# Nanobody substitutions against a DUF4440 domain-containing protein

The target is a DUF4440 domain-containing protein: MTDDERAIRQLIDTWLDASKAGDTETVLSLMTDDVIFMVPGQKPFGKAAFMAASAGQKNIAIDGNSEILELQVLGDWAFLRSRLAISITPKDGSAPPMHLAGNTMTILRKEADGRWLLARDANLLVPQPAQHAQTPQTPQM

The starting nanobody is: QLQLVESGGGLVQAGGSMRLSCAASRNIAAYEVGWHRQAPGKQRELVAKILGRATDYADSVKGRFTISRDNTKNTVYLQMNSLKVEDTAVYYCAATIPLNYATYWGQGTQVTVSS

The predicted pose of the binder on its target:
């Protein structure tokens, strides 16, 4: 694994961990100033809109994981494709978790100081069908 | 896809009351749900929003409008009291997935307040 690949994988881990912790400042520090986000059903939006939306979402608990399916470093640019699965739960206990899963496509840029930052993100997460019988099993037999 | 259908709009005299309903095609308990309105020649504006039990209101409707939800019916309500001619608009329900920012809109319901 190259240093660039390691740095990008660490960025993704840091992004997920900061999102789970509600640490919006850290998440904002991992993207370029000219970042573009794309999600179905909305016009592409940038860092200011991301920041505004994140400020209103402190009342949710987030859990999840990311599996990188493909990562290619091309000089000072990289792209990665991943499978993301998250759950979103209101912290006040008013609802059970909502599960989302899907693919993402992310473009990253290496800055002049050597840091990698997220520059473009396409998020294809969709809500998953409800599962009534999904219970963790711990065999005692 | 999540579908949202507004109902309950119509004609009401100033000072009157009206309740709008937003029925969702599936569970929206973890969504942030908002009511927006657009008067002729004006930009669409947020009126009220709810996430979990937390609510927030535009200053122009505080004390007169109440947003609530019934998760057993996948429905969000807007109770509008002490209506004014200025409340005349098309009212839209919107549901947003947190973090994903995907927003689903209903087709809107007309509210007309006559003097």
């Amino acid at each position: 694994m190259t240093d660039d690949e390691r740095a990008i994988r660490q960025l993704i881990d840091t992004w997920l961990d900061a999102s789970k912790a509600g640490d919006t400042e850290t998440v904002l520090s991992l993207m370029t100033d000219d970042v573009i986000f794309m999600v179905p059903g909305q016009k592409p939006f940038g860092k200011a809109a991301f920041m505004a939306a994140s400020a209103g979402q402190k009342n949710i608990a987030i859990d999840g994981n990311s599996e990188i399916l493909e990562l290619q470093v091309l000089g000072d640019w990289a792209f990665l494709r991943s499978r993301l699965a998250i759950s979103i739960t209101p912290k006040d206990g008013s609802a059970p978790p909502m599960h989302l899963a899907g693919n993402t496509m992310t473009i990253l840029r290496k800055e002049a100081d050597g840091r990698w930052l997220l520059a473009r993100d396409a998020n294809l997460l969709v809500p998953q069908p409800a599962q009534h019988a999904q219970t963790p099993q711990t065999p005692q037999m | 896809q999540l579908q949202l259908v507004e109902s309950g709009g119509g004609l009401v005299q100033a000072g009157g009351s009206m309740r709008l309903s937003c029925a969702a095609s599936r569970n929206i308990a973890a969504y942030e749900v908002g009511w927006h309105r657009q008067a002729p020649g004006k930009q669409r504006e947020l009126v009220a929003k709810i996430l979990g039990r937390a609510t927030d209101y535009a200053d122009s409707v505080k004390g007169r409008f109440t947003i609530s939800r019934d998760n057993t019916k996948n429905t969000v309500y807007l109770q509008m009291n002490s209506l004014k001619v200025e409340d005349t608009a098309v009212y839209y329900c919107a549901a947003t997935i947190p973090l994903n920012y995907a927003t689903y809109w209903g087709q809107g319901t007309q509210v007309t307040v006559s003097s």

Every structure and outcome here is a computed prediction rather than a measurement.

1. The first trial assesses I97A+Y101T, and the binder is predicted to underperform the starting design. In the binder's CDR3 loop, Ile97 rests against target Met98, Leu100 and Pro127, while Tyr101 only grazes target Val39 and Gln42. The variant cannot be placed reliably. Shrinking Ile97 may give up hydrophobic contact, but either substitution could be responsible.

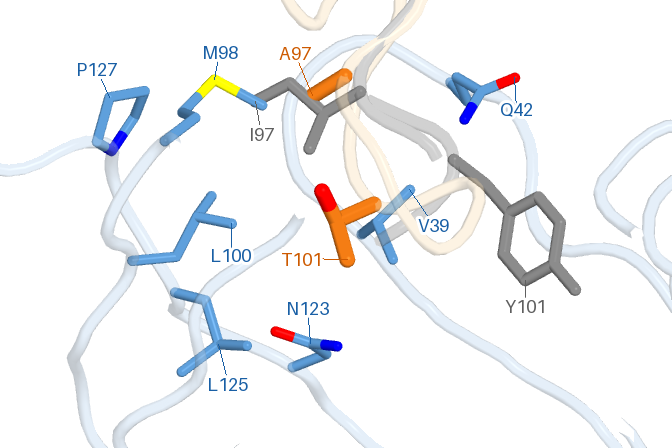
I97A+Y101T overlaid on the earlier pose, with old side chains gray, new ones orange, and target residues, including Val39, Met98 and Leu100, blue. Dashes in these pictures mark polar contacts in a single prediction; the text follows the consensus of the predictions, so the two can differ.

2. With A30I+R53K introduced, predicted affinity falls. Binder Ala30, in CDR1, lies against target Pro90 and Met98, and binder Arg53, in CDR2, forms a salt bridge and hydrogen bonds with target Asp92. Isoleucine adds bulk, and lysine keeps the charge without arginine's hydrogen-bonding geometry. With no dependable model of the complex, both remain possible causes.

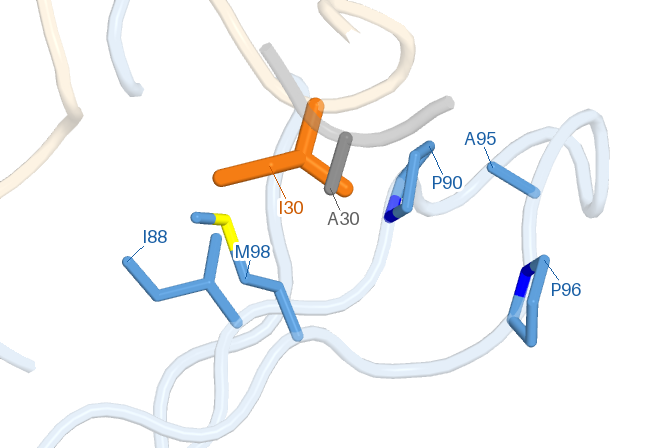
A30I beside target Ile88, Pro90 and Met98.

3. The P98Y variant is thought to leave the binder less able to bind. Binder Pro98 nestles against target Gln57, Ile60 and Ile88. Where the tyrosine would sit is uncertain, but proline's compact, rigid ring may both fit this spot and help shape CDR3.

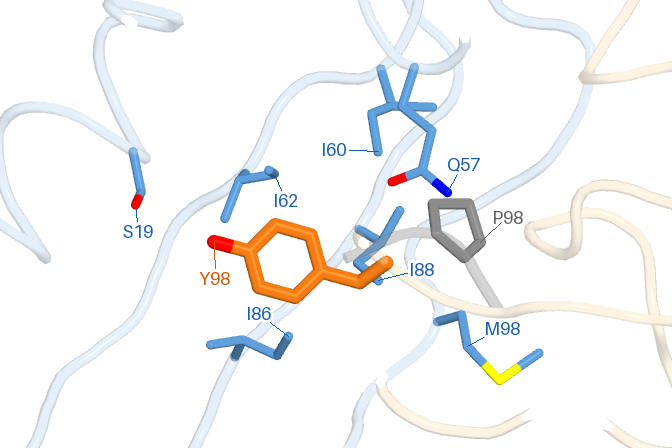
P98Y among target Gln57, Ile60 and Ile88.

4. This trial assesses L99Y, and the binder is predicted to outperform the starting design by a wide margin. Binder Leu99 touches target Ile60 and Ile62. Tyrosine keeps the backbone hydrogen bond to target Gln57 and reaches across Ile62, Leu84, Ile86, Ile88 and Leu125, so its ring probably fills this hydrophobic patch more fully. Nearby, binder Asn100 gains contact with target Val39 and Asn123, and binder Tyr101 bonds to the backbone of target Ser54. L99Y is carried forward.

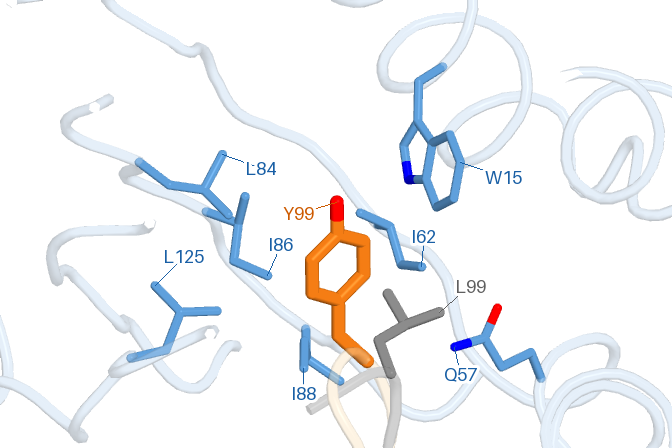
L99Y with target Gln57, Ile62, Leu84, Ile86, Ile88 and Leu125.

5. With R53N+I97Y introduced, predicted affinity falls far below that of the best design so far. Neutral asparagine cannot replace binder Arg53's salt bridge to target Asp92, and tyrosine may fit poorly where binder Ile97 meets target Leu100 and Pro127. The variant has no trustworthy pose, and the two effects cannot be separated.

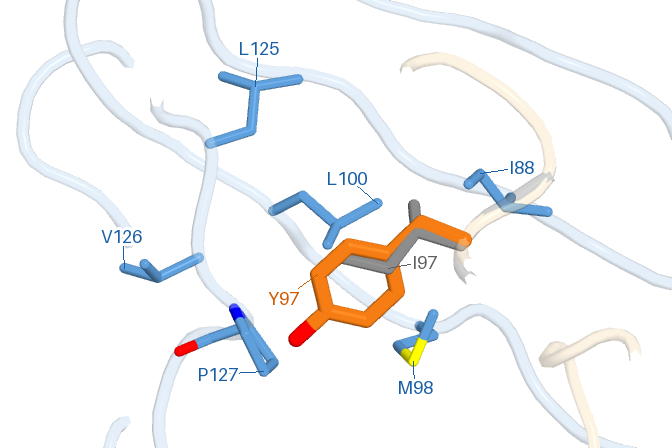
I97Y near target Met98, Leu100 and Pro127.

6. The Y101L variant is expected to bind about as well as the best design so far. Binder Tyr101 lies against target Phe45, Phe50 and Ala53 and hydrogen-bonds with Gln42, Ser54 and Gln57. Leucine keeps only the Phe45 and Ala53 contacts, which suggests that hydrophobic cover matters more here than those bonds. The design stays as it is.

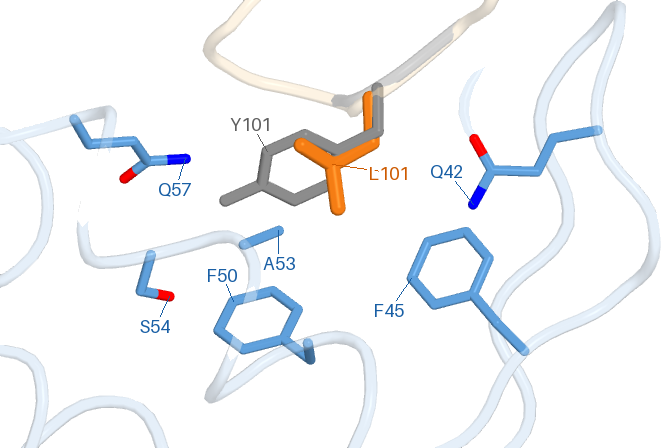
Y101L beside target Phe45, Phe50, Ala53 and Gln57.

7. Assessed with G52R, the binder is predicted to underperform the best design so far. Binder Gly52, in CDR2, only skims the target loop holding Pro90, Asp92 and Ser94. Arginine presses against Pro90 and hydrogen-bonds to Ser94, but its binder neighbor Arg53 loses hydrogen bonds to target Asp92. The new contacts seem to come at the cost of better ones.

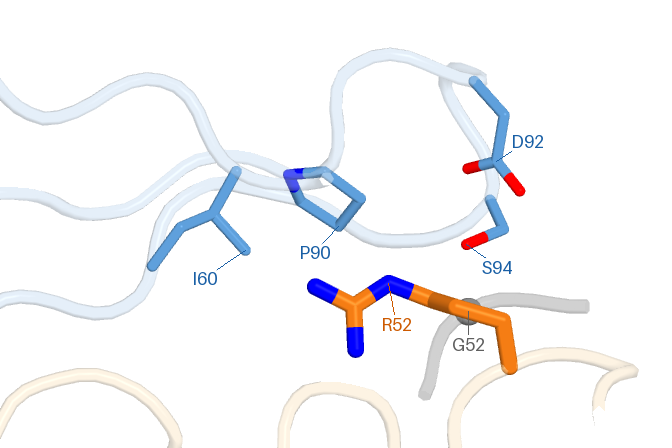
G52R next to target Pro90, Asp92 and Ser94.

8. With I97V+Y101E introduced, computed affinity drops sharply. Valine shortens the binder side chain that meets target Leu100 and Pro127, and glutamate puts a charge where the binder faces target Phe45 and Phe50. Burying a charge against nonpolar rings is usually costly, although without a reliable pose neither substitution can be singled out.

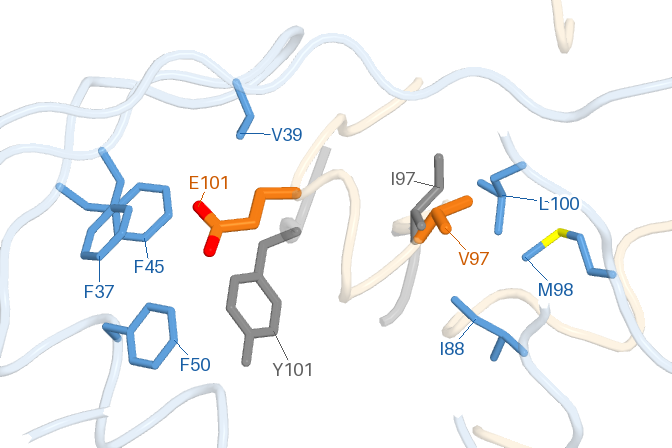
I97V+Y101E overlaid on the earlier pose, near target Phe45, Phe50, Met98 and Leu100.

9. The Y31L+Y99N variant is predicted to leave the binder less able to hold the target. In CDR1, Leu31 still touches target Met98, as the tyrosine does. Binder Asn99 keeps the backbone bond to target Gln57 but gives up the whole hydrophobic patch that Tyr99 covers. That loss is a plausible cause, though neither substitution is tested alone.

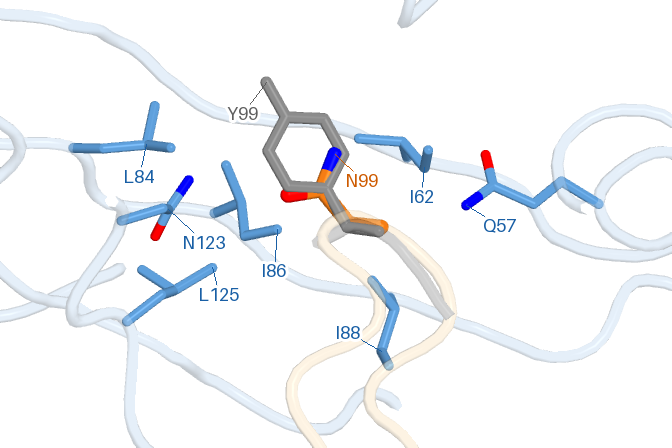
Y99N with target Gln57, Ile62, Leu84 and Ile86.

10. This trial assesses Y99F+N100T, and the binder is predicted to perform like the best design so far. Binder Phe99 retains target Ile62, Ile86 and Ile88 and adds Ser19, suggesting that the ring matters more than the hydroxyl. Binder Thr100 lacks Asn100's hydrogen bonds to target Asn123, but still touches that residue along with Leu125. Neither substitution is kept.

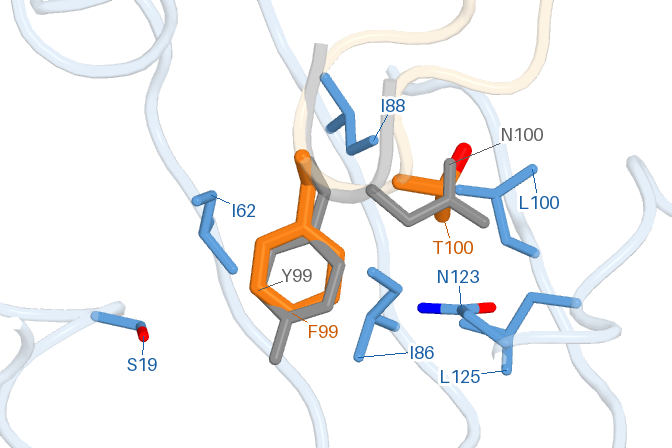
Y99F+N100T among target Ser19, Ile62, Ile86, Asn123 and Leu125.

11. With R53G introduced, modelled affinity falls. Glycine keeps a backbone hydrogen bond to target Asp92, but the salt bridge and the contact with target Ser94 go with the arginine side chain. Farther away, binder Tyr99 loses its backbone bond to target Gln57. Arg53 appears to help through its charge, and perhaps by steadying the whole pose.

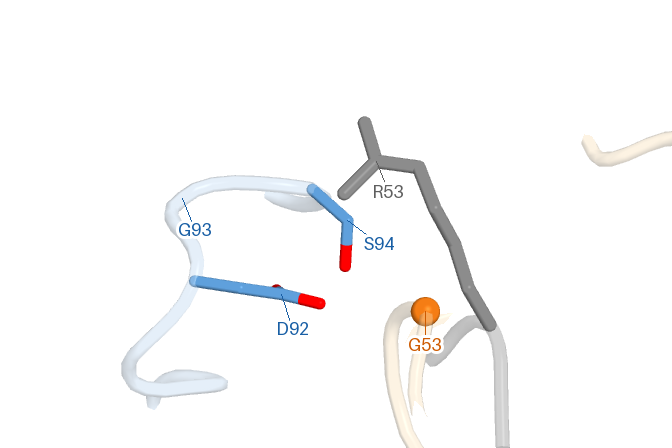
R53G opposite target Asp92, Gly93 and Ser94.

12. The N100T+Y101F variant is expected to be about as able to bind as the best design so far. Binder Thr100 again touches target Asn123 and Leu125. Binder Phe101 stays against target Phe45, Phe50 and Ala53 but cannot make tyrosine's side-chain bonds to Ser54 and Gln57, another sign that these are dispensable. The pair is not carried forward.

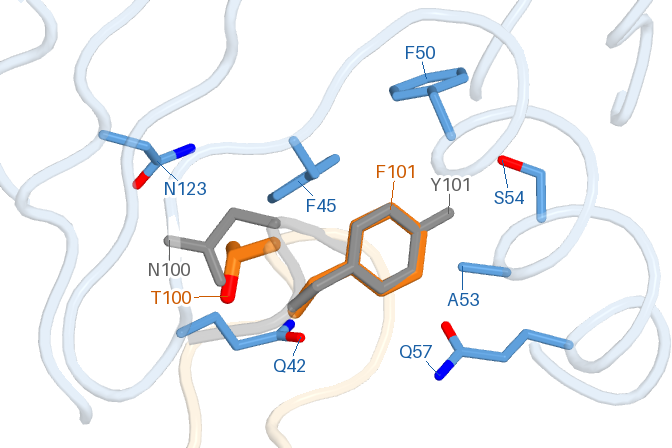
N100T+Y101F near target Phe45, Phe50, Gln57 and Asn123.

13. Assessed with Y101L+A102Q, the binder is predicted to outperform the best design so far. Binder Leu101 touches target Phe45 and Ala53 and keeps the backbone bond to Gln42. Binder Gln102 preserves alanine's contacts with target Val39 and Pro40 and extends to Leu125, hydrogen-bonding to its backbone. Since Y101L alone makes little difference in trial 6, glutamine's longer reach probably supplies the gain, at least alongside leucine. Both substitutions join L99Y.

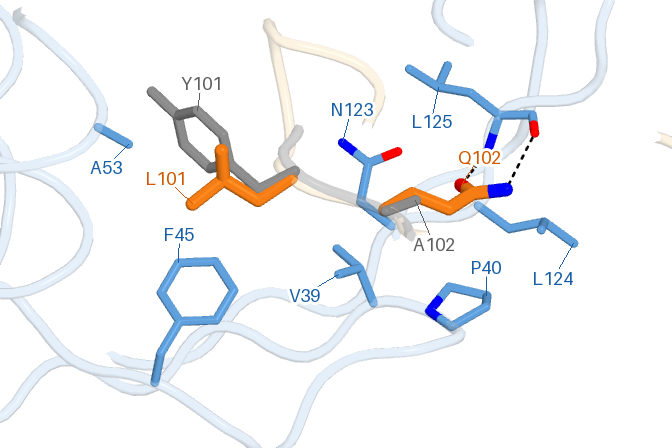
Y101L+A102Q with target Val39, Pro40, Phe45, Ala53 and Leu125.

14. With A29G+N100T introduced, predicted affinity falls. Binder position 29, in CDR1, only brushes target Pro90 and Ala95 with either residue. At binder position 100, threonine trades target Val39 for Asn123, while binder Pro98 loses its backbone bond to target Gln57. N100T is tolerated in trials 10 and 12, so glycine's flexibility or the changed CDR3 neighbors may matter. The contacts do not settle it.

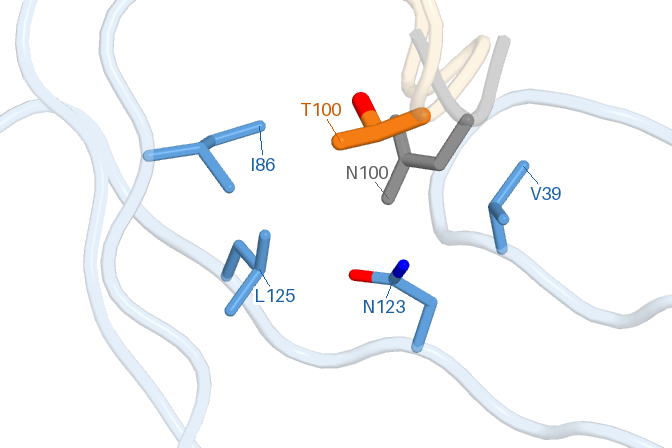
N100T beside target Val39, Asn123 and Leu125.

15. The I97F+Y104V variant is expected to bind less well than the best design so far. Binder Phe97 keeps isoleucine's contacts with target Leu100 and Leu125 and adds Ile86, Ile88 and Met98, but binder Tyr99 loses target Leu84. Binder Val104 gives up tyrosine's faint contact with target Leu125 and Pro127. The new ring may crowd its neighbors, or Tyr104 may support the loop.

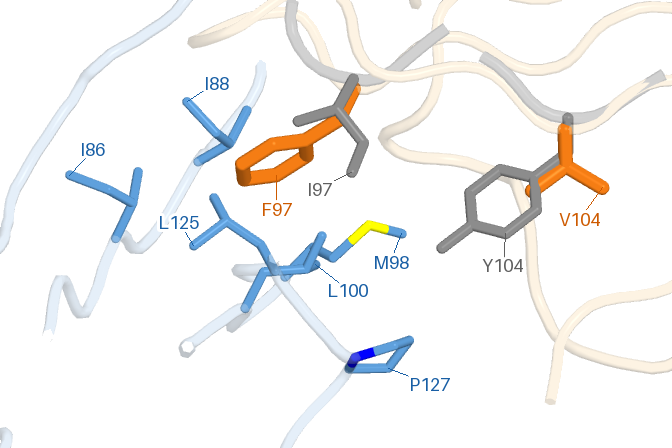
I97F+Y104V near target Ile88, Met98, Leu100, Leu125 and Pro127.

16. This trial assesses P98Q+T103L, and the binder is predicted to fall far short of the best design so far. Binder Pro98 sits against target Ile60 and Ile88, while binder Thr103 hydrogen-bonds to the target's Pro40 backbone and to Gln42. No convincing pose emerges. Losing proline's rigidity, threonine's hydroxyl or both could unsettle CDR3.

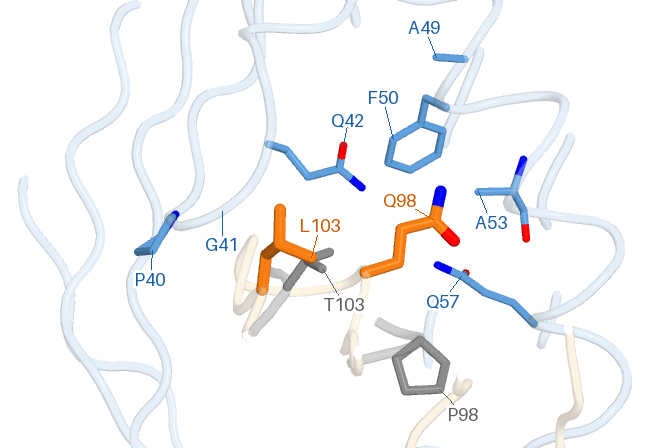
P98Q+T103L overlaid on the earlier pose, near target Pro40, Gly41, Gln42 and Gln57.

17. With I97W introduced, predicted affinity falls steeply. Tryptophan keeps isoleucine's contacts with target Leu100 and Leu125 and spreads onto Met98, Val126 and Pro127. However, binder Asn100 and Gln102 no longer rest against target Leu125, and binder Leu101 loses its backbone bond to target Gln42. The bulky ring probably pushes the rest of CDR3 out of place.

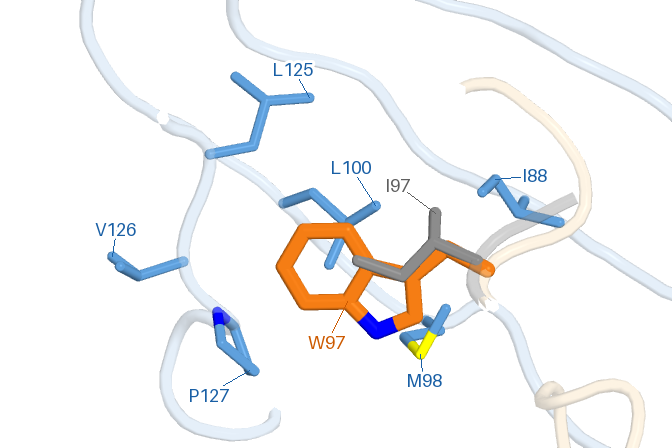
I97W among target Met98, Leu100, Leu125, Val126 and Pro127.

The best design overall carries L99Y+Y101L+A102Q. Its interface is modelled with confidence, and it is predicted to bind far better than the starting design.

Its sequence is: QLQLVESGGGLVQAGGSMRLSCAASRNIAAYEVGWHRQAPGKQRELVAKILGRATDYADSVKGRFTISRDNTKNTVYLQMNSLKVEDTAVYYCAATIPYNLQTYWGQGTQVTVSS

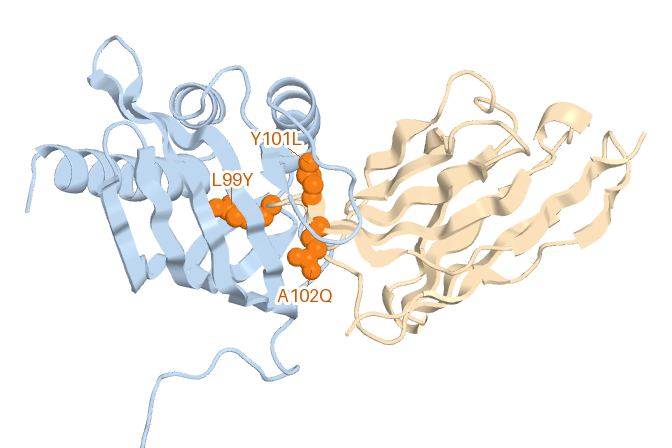
The final complex, with the target pale blue, the binder pale orange and the side chains of L99Y+Y101L+A102Q as orange spheres.

For this target, the predictions favor an interface carried by binder positions 97 to 103 in CDR3. They call for an aromatic ring at binder position 99, over the target's hydrophobic patch around Ile62 and Ile86. Binder position 101 accepts leucine, phenylalanine or tyrosine against target Phe45 and Ala53. Alongside Leu101, glutamine is favored at 102, where it reaches the backbone of target Leu125. In CDR2, arginine at 53 suits the target's acidic Asp92.

The predictions also favor keeping the binder's medium-sized hydrophobic Ile97 and its rigid Pro98. Binder Asn100 and Thr103 are reasonable to retain, though they are changed only in pairs and threonine is sometimes tolerated at 100.

The clearest things to avoid in the binder are tryptophan at 97, tyrosine at 98, arginine at 52 and removal of the side chain at 53. Paired substitutions also caution against a small polar residue at 99 or a negative charge at 101. Extra bulk appears to help only where it reaches open target surface and leaves the neighboring binder residues well seated.